The starting design is a 76-residue minibinder against a methyltransferase from the TACK group of archaea. A binder loop hydrogen-bonds along a target strand, while the binder's third helix lies across neighbouring hydrophobic and charged side chains. All structures and outcomes here are computed predictions, so real binding may differ.

Target sequence: MEWSLDVDGIRLYGNEYTYKPAEDSLILYSRLRRILRGYSVVYDVGTGSGIISLIAGRNGVYSIGIDTIYDATLYAYKNSVLNGLDEYMDNICGDMLEMLRLDLDDLLLVSNPPYLPGTYEYPCDILYIGGMGGIEVIRRLIEYFSISKASEMYFVTSSYTDMDNIIRLSPEFKVVIEKIDEIRIMSEIIYLYRVRHVSST

Starting binder: MTLDELEKEYPEYFESEDPDKTTVGLQRRGVTLPAYPVGPVTVDPDADDDELEEQVEKALLALIEIEERVDEFAER

Predicted complex (target, then binder):
Amino acid sequence: MEWSLDVDGIRLYGNEYTYKPAEDSLILYSRLRRILRGYSVVYDVGTGSGIISLIAGRNGVYSIGIDTIYDATLYAYKNSVLNGLDEYMDNICGDMLEMLRLDLDDLLLVSNPPYLPGTYEYPCDILYIGGMGGIEVIRRLIEYFSISKASEMYFVTSSYTDMDNIIRLSPEFKVVIEKIDEIRIMSEIIYLYRVRHVSST
Amino acid sequence: MTLDELEKEYPEYFESEDPDKTTVGLQRRGVTLPAYPVGPVTVDPDADDDELEEQVEKALLALIEIEERVDEFAER
């Protein structure tokens, strides 16, 4: 079944294997549209429908959307064409950032990862479930950021995500992880995090 | 451009210090591609062996072109 959505004039289509933008997507989108001008390249890890890449492209910033789900990357490409932004976007079906350079100046990393704790019991769980504590994908994101020249990384979680475990790892990776925004949805809180390198000035 | 020519000119896409990390779902013919681009060029993992090899060649060329675009935008 195909869904459609309009977000701030950006037209999106997807299917049941493409995460439909929700409050977590929107809190991330809202922050990014204010800061994107400071960057030349964005890596959108777990791109889904391509909404983050599309706002980057609308601001003249090149982006690469990555997703392990083939259908999601196909819809992200179709959405880029639909919105006339395909010259600012490329999409890769692949595992995280294994295929991409991390030594770029002015690089921004962004992700709306699967952040819910649990095990994979149903086919669509890959959209939502981030393994034990909800942090298996997030841990990999921190690791990639730590070895990159990206100045910042932004990602979202929920109040159910075991972020204490991730925070304990920040000294090992020489990063600072800050909660910079949140939104309450029923009994759940969606958190927006920013990651920076620990560096001396 | 053939896989042999691609390996000669872009060997970094064919070798990994961690061979488990170079594998991306396209191992039916012993060809390893770390990822494949989606857009004007797509890869059908269920294609027969000859068709899959040609698709892998096109996908690898597209990945190389993406890296060139990254350089172009990063240098603007």

The first variant changes binder Arg69 to Gln, Asp71 to Gly and Arg76 to Phe. Arg69 forms a salt bridge with target Asp90 and contacts target Tyr62 and Glu87, Asp71 pairs with target Arg101, and Arg76 has no regular partner. The prediction marks the set as affinity-reducing. No reliable pose emerges; losing the salt bridges and putting glycine in a helix are both plausible causes.

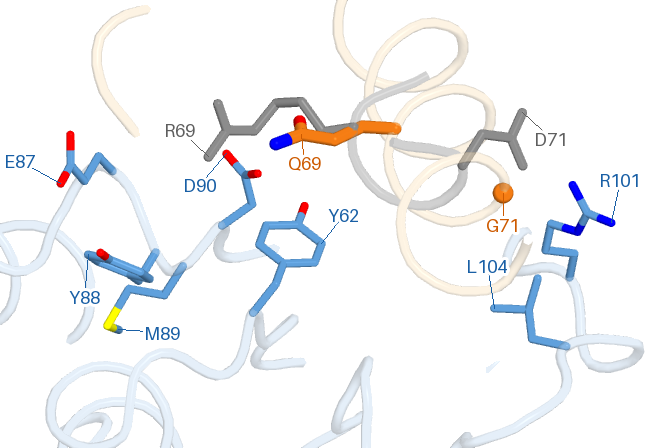
Binder Arg69 to Gln and Asp71 to Gly, old side chains gray and new ones orange, with target residues including Tyr62, Asp90 and Arg101 in blue. In every panel, a dashed line is a polar contact in that particular model; a bond that most other predictions lack is treated as absent in the text.

Consider binder Phe73 to His, which replaces a ring resting on target Tyr62 and Tyr88. It tends to leave predicted binding alone. Histidine keeps the Tyr62 contact, suggesting that the one with Tyr88 is dispensable. Phe73 stays.

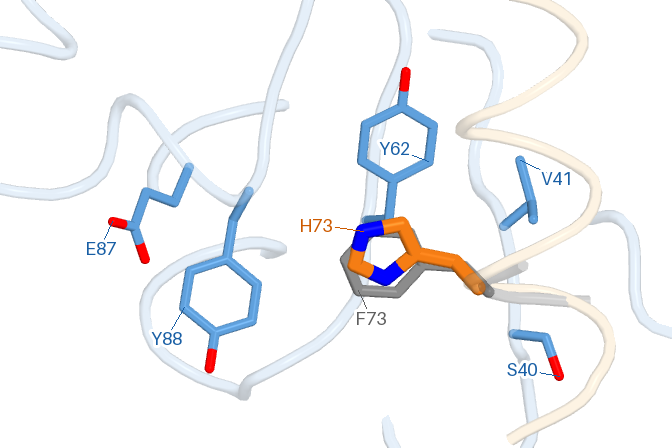
Phe73 to His beside target Tyr62 and Tyr88.

Binder Pro40 to Glu alters a loop residue touching target Tyr77. Next to the working design, still the starting sequence, this variant is predicted to bind about equally well. The pose shifts and the glutamate hydrogen-bonds to target Tyr70, apparently an even trade, and the edit is not kept.

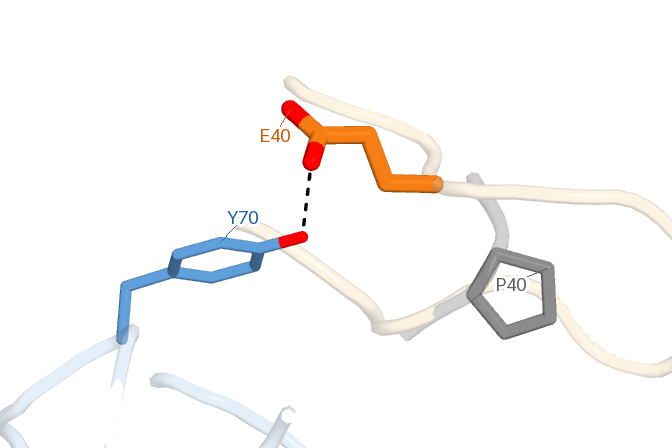
Pro40 to Glu near target Tyr70, with the old binder overlaid on the new pose.

Binder Ala35 to Phe enlarges a loop residue lying against target Met99. Incorporating it is expected to boost affinity. The ring reaches target Ile92 as well as Met99, probably covering hydrophobic surface that a methyl group cannot. Phe35 enters the working design.

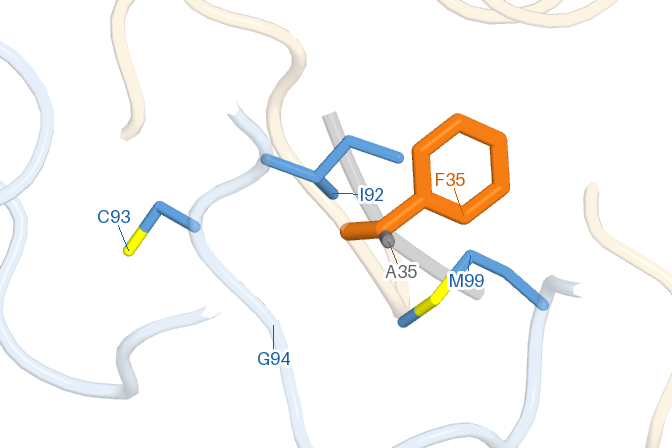
Ala35 to Phe beside target Ile92 and Met99.

Next come binder Val38 to Leu, Glu67 to Tyr and Arg69 to Ala. Val38 contacts target Tyr70, Thr73, Leu74 and Asn91, while Glu67 and Arg69 pair with target Arg101 and Asp90, respectively. The computed verdict is strongly affinity-reducing. The binder cannot be placed with confidence, so the cause is uncertain, though this variant shares the removal of Arg69 with the first.

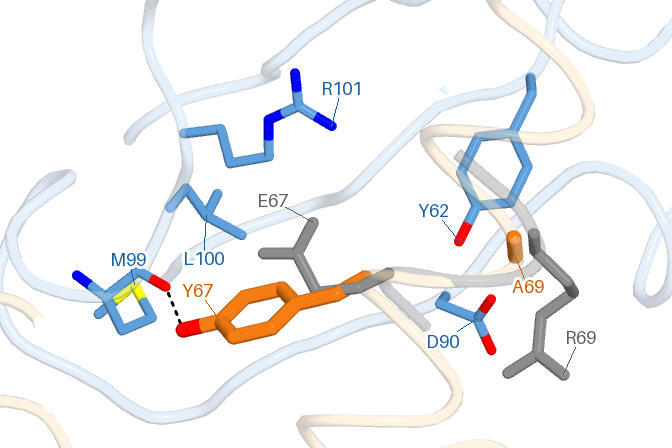
Glu67 to Tyr and Arg69 to Ala near target Tyr62, Asp90 and Arg101.

Take binder Phe35 to Tyr with Asp71 to Ile, where the old ring touches target Ile92 and Met99 and the aspartate pairs with target Arg101. Together they leave modelled binding about where it was. Tyrosine additionally reaches target Gly94 and Glu98, while isoleucine leans on Arg101 without a salt bridge. Gains and losses may cancel, and neither edit is retained.

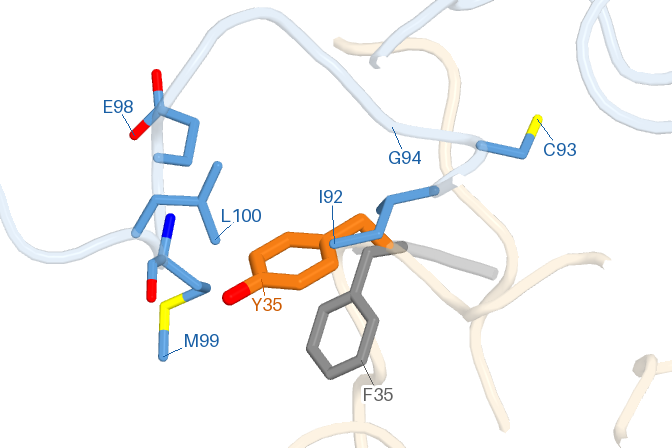
Phe35 to Tyr beside target Ile92, Gly94, Glu98 and Met99.

Binder Pro40 to Trp and Phe73 to Ile replace the proline on target Tyr77 and the ring on target Tyr62 and Tyr88. Compared with the working design, predicted binding is far worse. There is no dependable pose to inspect. Each position tolerated a different edit earlier, so the trouble could be tryptophan's bulk, the missing ring at 73, or both.

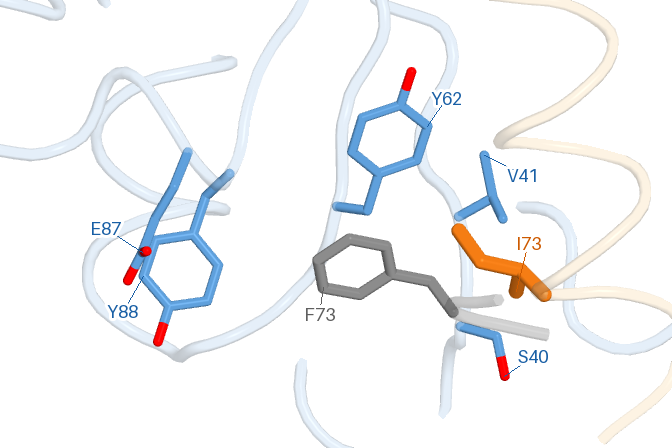
Phe73 to Ile near target Tyr62 and Tyr88.

Binder Gln27 to Lys comes with Pro34 to Phe. Gln27, in the second helix, has no lasting target contact, and Pro34 only grazes target Gly94 and Asp95. Incorporating both is predicted to raise affinity, and they are carried forward.

The pose shifts, seating Phe34 against target Tyr70, Thr73, Leu74 and Tyr77, with a backbone hydrogen bond to target Asn91. Binder Leu26 now meets target Met99, and binder Lys21 meets target Glu98. An aromatic ring suits that largely hydrophobic helix face, and Lys27 remains without a partner, but the edits are not tested separately.

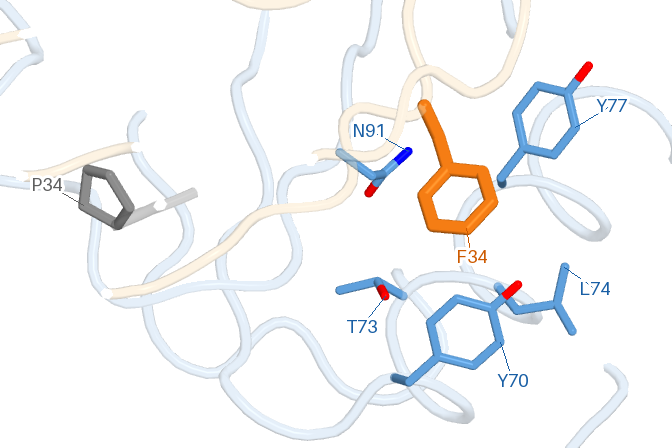
Pro34 to Phe among target Tyr70, Thr73, Leu74, Tyr77 and Asn91, with the old binder overlaid on the new pose.

The following variant changes binder Phe35 to Pro, Pro37 to Gly and Glu67 to Gln. In the shifted pose, Phe35 lies against target Asp90, Pro37 has no steady partner, and Glu67 engages both the side chain and backbone of target Arg101. The combination is computed to be affinity-enhancing and joins the working design.

Gln67 hydrogen-bonds to the backbone of target Met99 and Arg101 and touches target Leu100, which suits an amide able to donate hydrogen bonds. Pro35 just brushes Asp90, and Gly37 stays off the target. Phe35 had already left its hydrophobic patch, which may explain why it can go, although no single edit can take the credit.

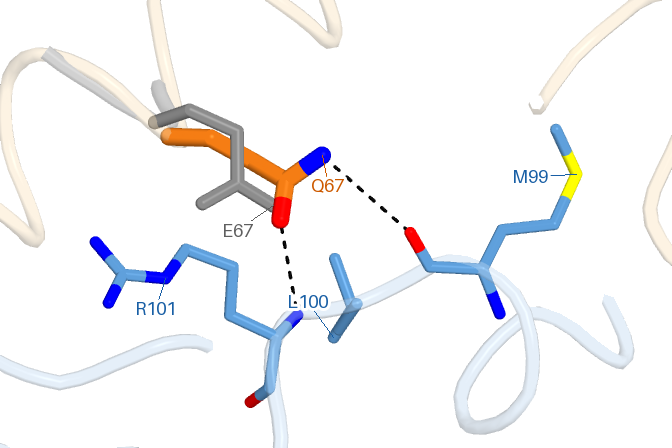
Glu67 to Gln beside target Met99, Leu100 and Arg101.

Consider binder Val38 to Ile, at a position that by now has no consistent target contact. Predicted binding is essentially unchanged. Isoleucine finds no partner either, so its extra carbon presumably has nothing to do, and valine stays.

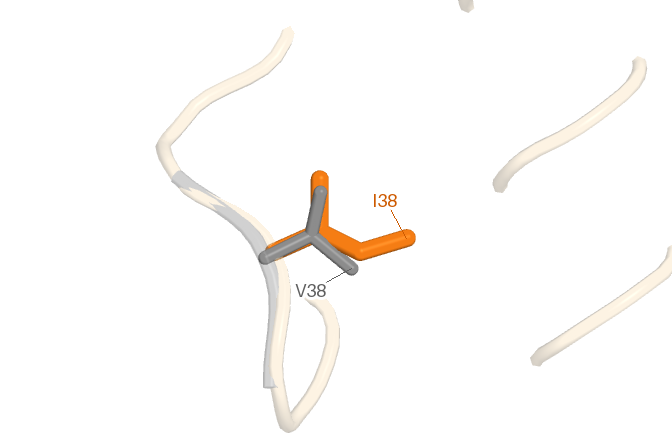
Val38 to Ile, with no target residue near enough to draw.

Binder Leu63 to Ser changes a third-helix residue nestled against target Met96 and Met99. Next to the working design, this variant is expected to bind worse. Serine hardly reaches Met99, binder Leu26 loses Met96, and binder Gln67 loses its hydrogen bond to Met99. The methionines seem to need a larger, nonpolar neighbour.

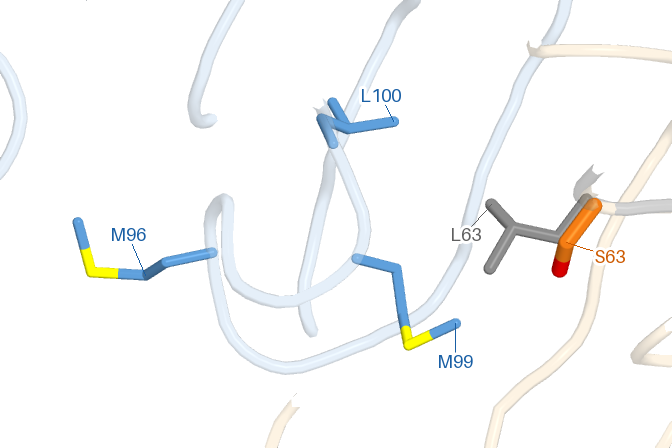
Leu63 to Ser near target Met96, Met99 and Leu100.

Binder Lys21 to Leu replaces a loop residue resting on target Glu98. Making this edit is predicted to reduce affinity. Leucine touches target Met99 as well as Glu98, but binder Leu26 comes away from target Met96. Removing a positive charge beside the glutamate may cost more than the new contact returns.

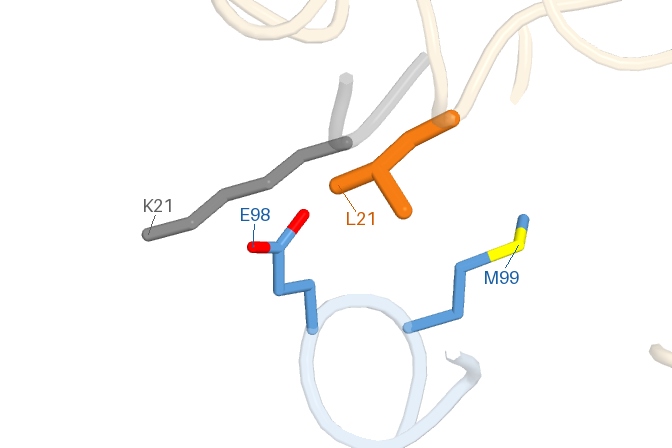
Lys21 to Leu beside target Glu98 and Met99.

Another variant combines binder Tyr36 to Arg, Phe73 to Tyr and Arg76 to Glu. Tyr36 touches target Asp86 and Glu87 and hydrogen-bonds through its backbone to target Asp90; Phe73 sits on target Tyr62 and Tyr88, and Arg76 is unengaged. The modelled effect is affinity-reducing. Arg36 and Tyr73 both bond to the Glu87 backbone, while binder Arg69 loses its bond there and binder Val70 loses Tyr62. The new contacts may simply displace useful ones, but the edits cannot be disentangled.

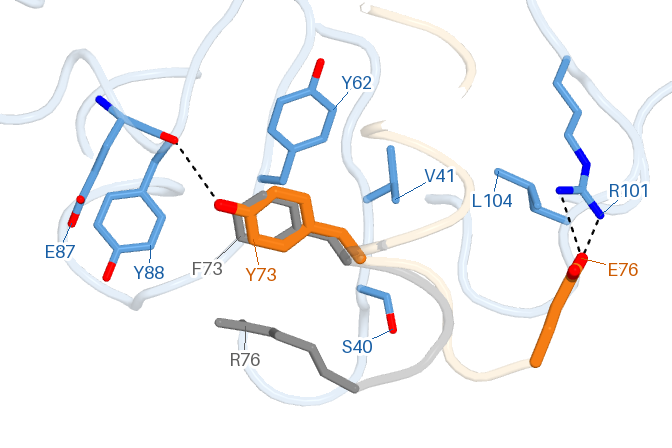
Phe73 to Tyr and Arg76 to Glu with target Tyr62, Glu87, Tyr88 and Arg101.

Now take binder Leu33 to Met, a strand position lying against target Ile92. It worsens predicted binding sharply. Methionine holds no stable target contact, and the pose shifts so that binder Tyr36 and Gly37 pair with the backbone of target Cys93. Leucine's branched shape may help hold this segment in register.

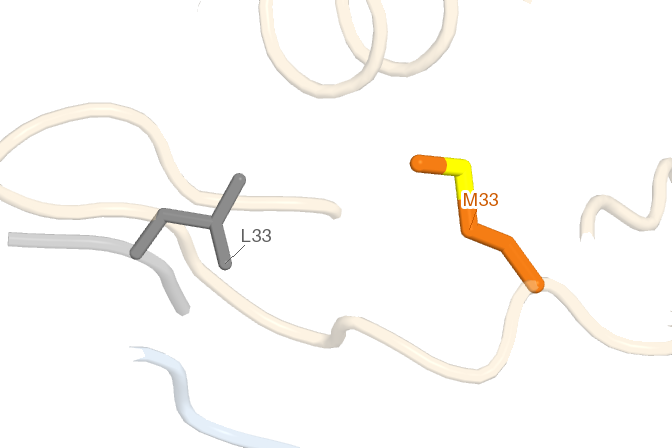
Leu33 to Met, with the old binder overlaid on the new pose and no target residue near enough to draw.

Binder Ile66 to His changes a helix residue seated on target Ile64, Asp90 and Ile92. Against the working design, this variant is modelled to bind far worse. Histidine loses Ile64, and binder Phe34 loses target Tyr70. A flat, polar ring probably fits poorly against the isoleucines and disturbs the wider interface.

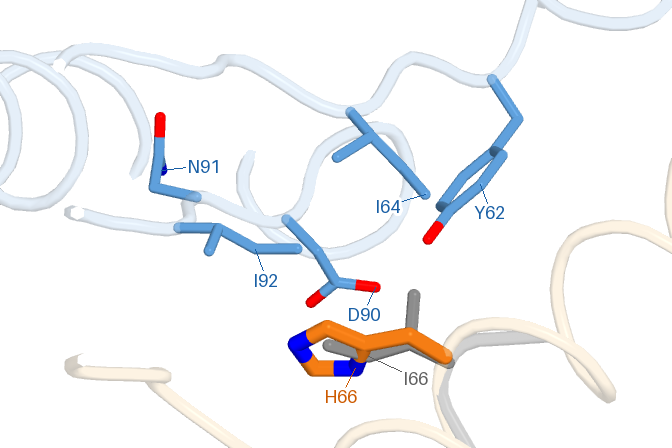
Ile66 to His beside target Ile64, Asp90 and Ile92.

Binder Tyr36 to Pro replaces the loop residue that touches target Asp86 and Glu87 and bonds to target Asp90. Incorporating it is expected to boost affinity, and it is kept. Proline makes no persistent target contact, and binder Phe34 even loses its backbone bond to target Asn91. The contacts do not explain the gain; a stiffer loop is one possibility.

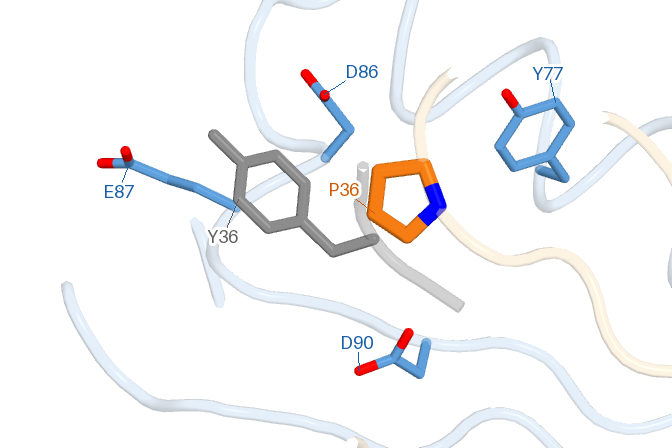
Tyr36 to Pro with target Tyr77, Asp86, Glu87 and Asp90.

Binder Lys21 to Val changes a residue that now only skims target Glu98 and Met99. The prediction classes it as affinity-reducing. Valine finds no regular partner, while binder Tyr13 and Leu26 lose target Met99 and Met96, respectively. Since leucine here also cost the Leu26 contact, lysine may help position this region as well as offset nearby negative charge.

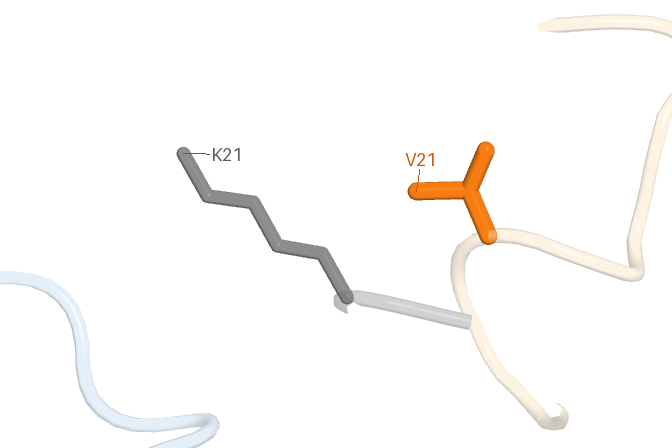
Lys21 to Val, with the old binder overlaid on the new pose and no target residue near enough to draw.

The best design overall is the Tyr36 to Pro variant, which also differs from the start by Gln27 to Lys, Pro34 to Phe, Ala35 to Pro, Pro37 to Gly and Glu67 to Gln. It is predicted to bind far better than the starting design, with a confidently modelled interface.

Final binder: MTLDELEKEYPEYFESEDPDKTTVGLKRRGVTLFPPGVGPVTVDPDADDDELEEQVEKALLALIEIQERVDEFAER

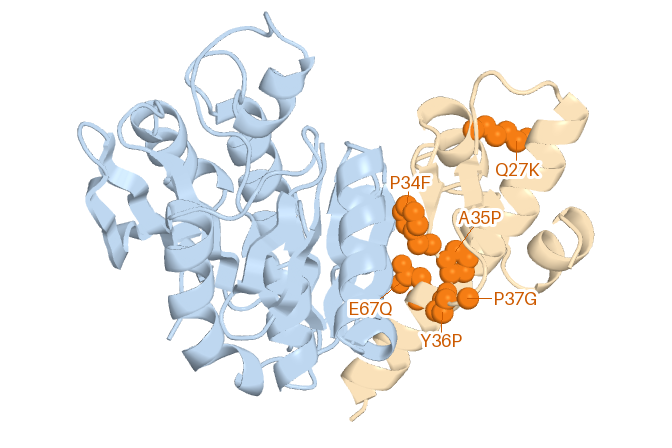
The final complex, target in pale blue and binder in pale orange, with side chains that differ from the start as orange spheres.

For this target, the predictions favor branched hydrophobic side chains against its strands: binder Leu33 on target Ile92, and binder Ile66 on target Ile64 and Ile92. The best pose also has an aromatic ring at binder position 34 against the target helix bearing Tyr70 and Tyr77, backbone pairing between binder Thr32 and target Cys93, and binder Leu26 and Leu63 covering target Met96 and Met99.

Around that core, the favored design uses binder Gln67 to reach the target backbone, binder Arg69 to pair with target Asp90, and a ring at binder position 73 against target Tyr62. The salt bridge from binder Asp71 to target Arg101 looks more negotiable. The predictions also prefer Lys21 and Pro36 in the binder, despite their scant direct contact. They argue against serine at 63, histidine at 66, methionine at 33 and aliphatic residues at 21, and suggest caution about removing Arg69. Recheck the contacts whenever the pose shifts, because a side chain that helps in one pose, like binder Phe35, can become dispensable in the next.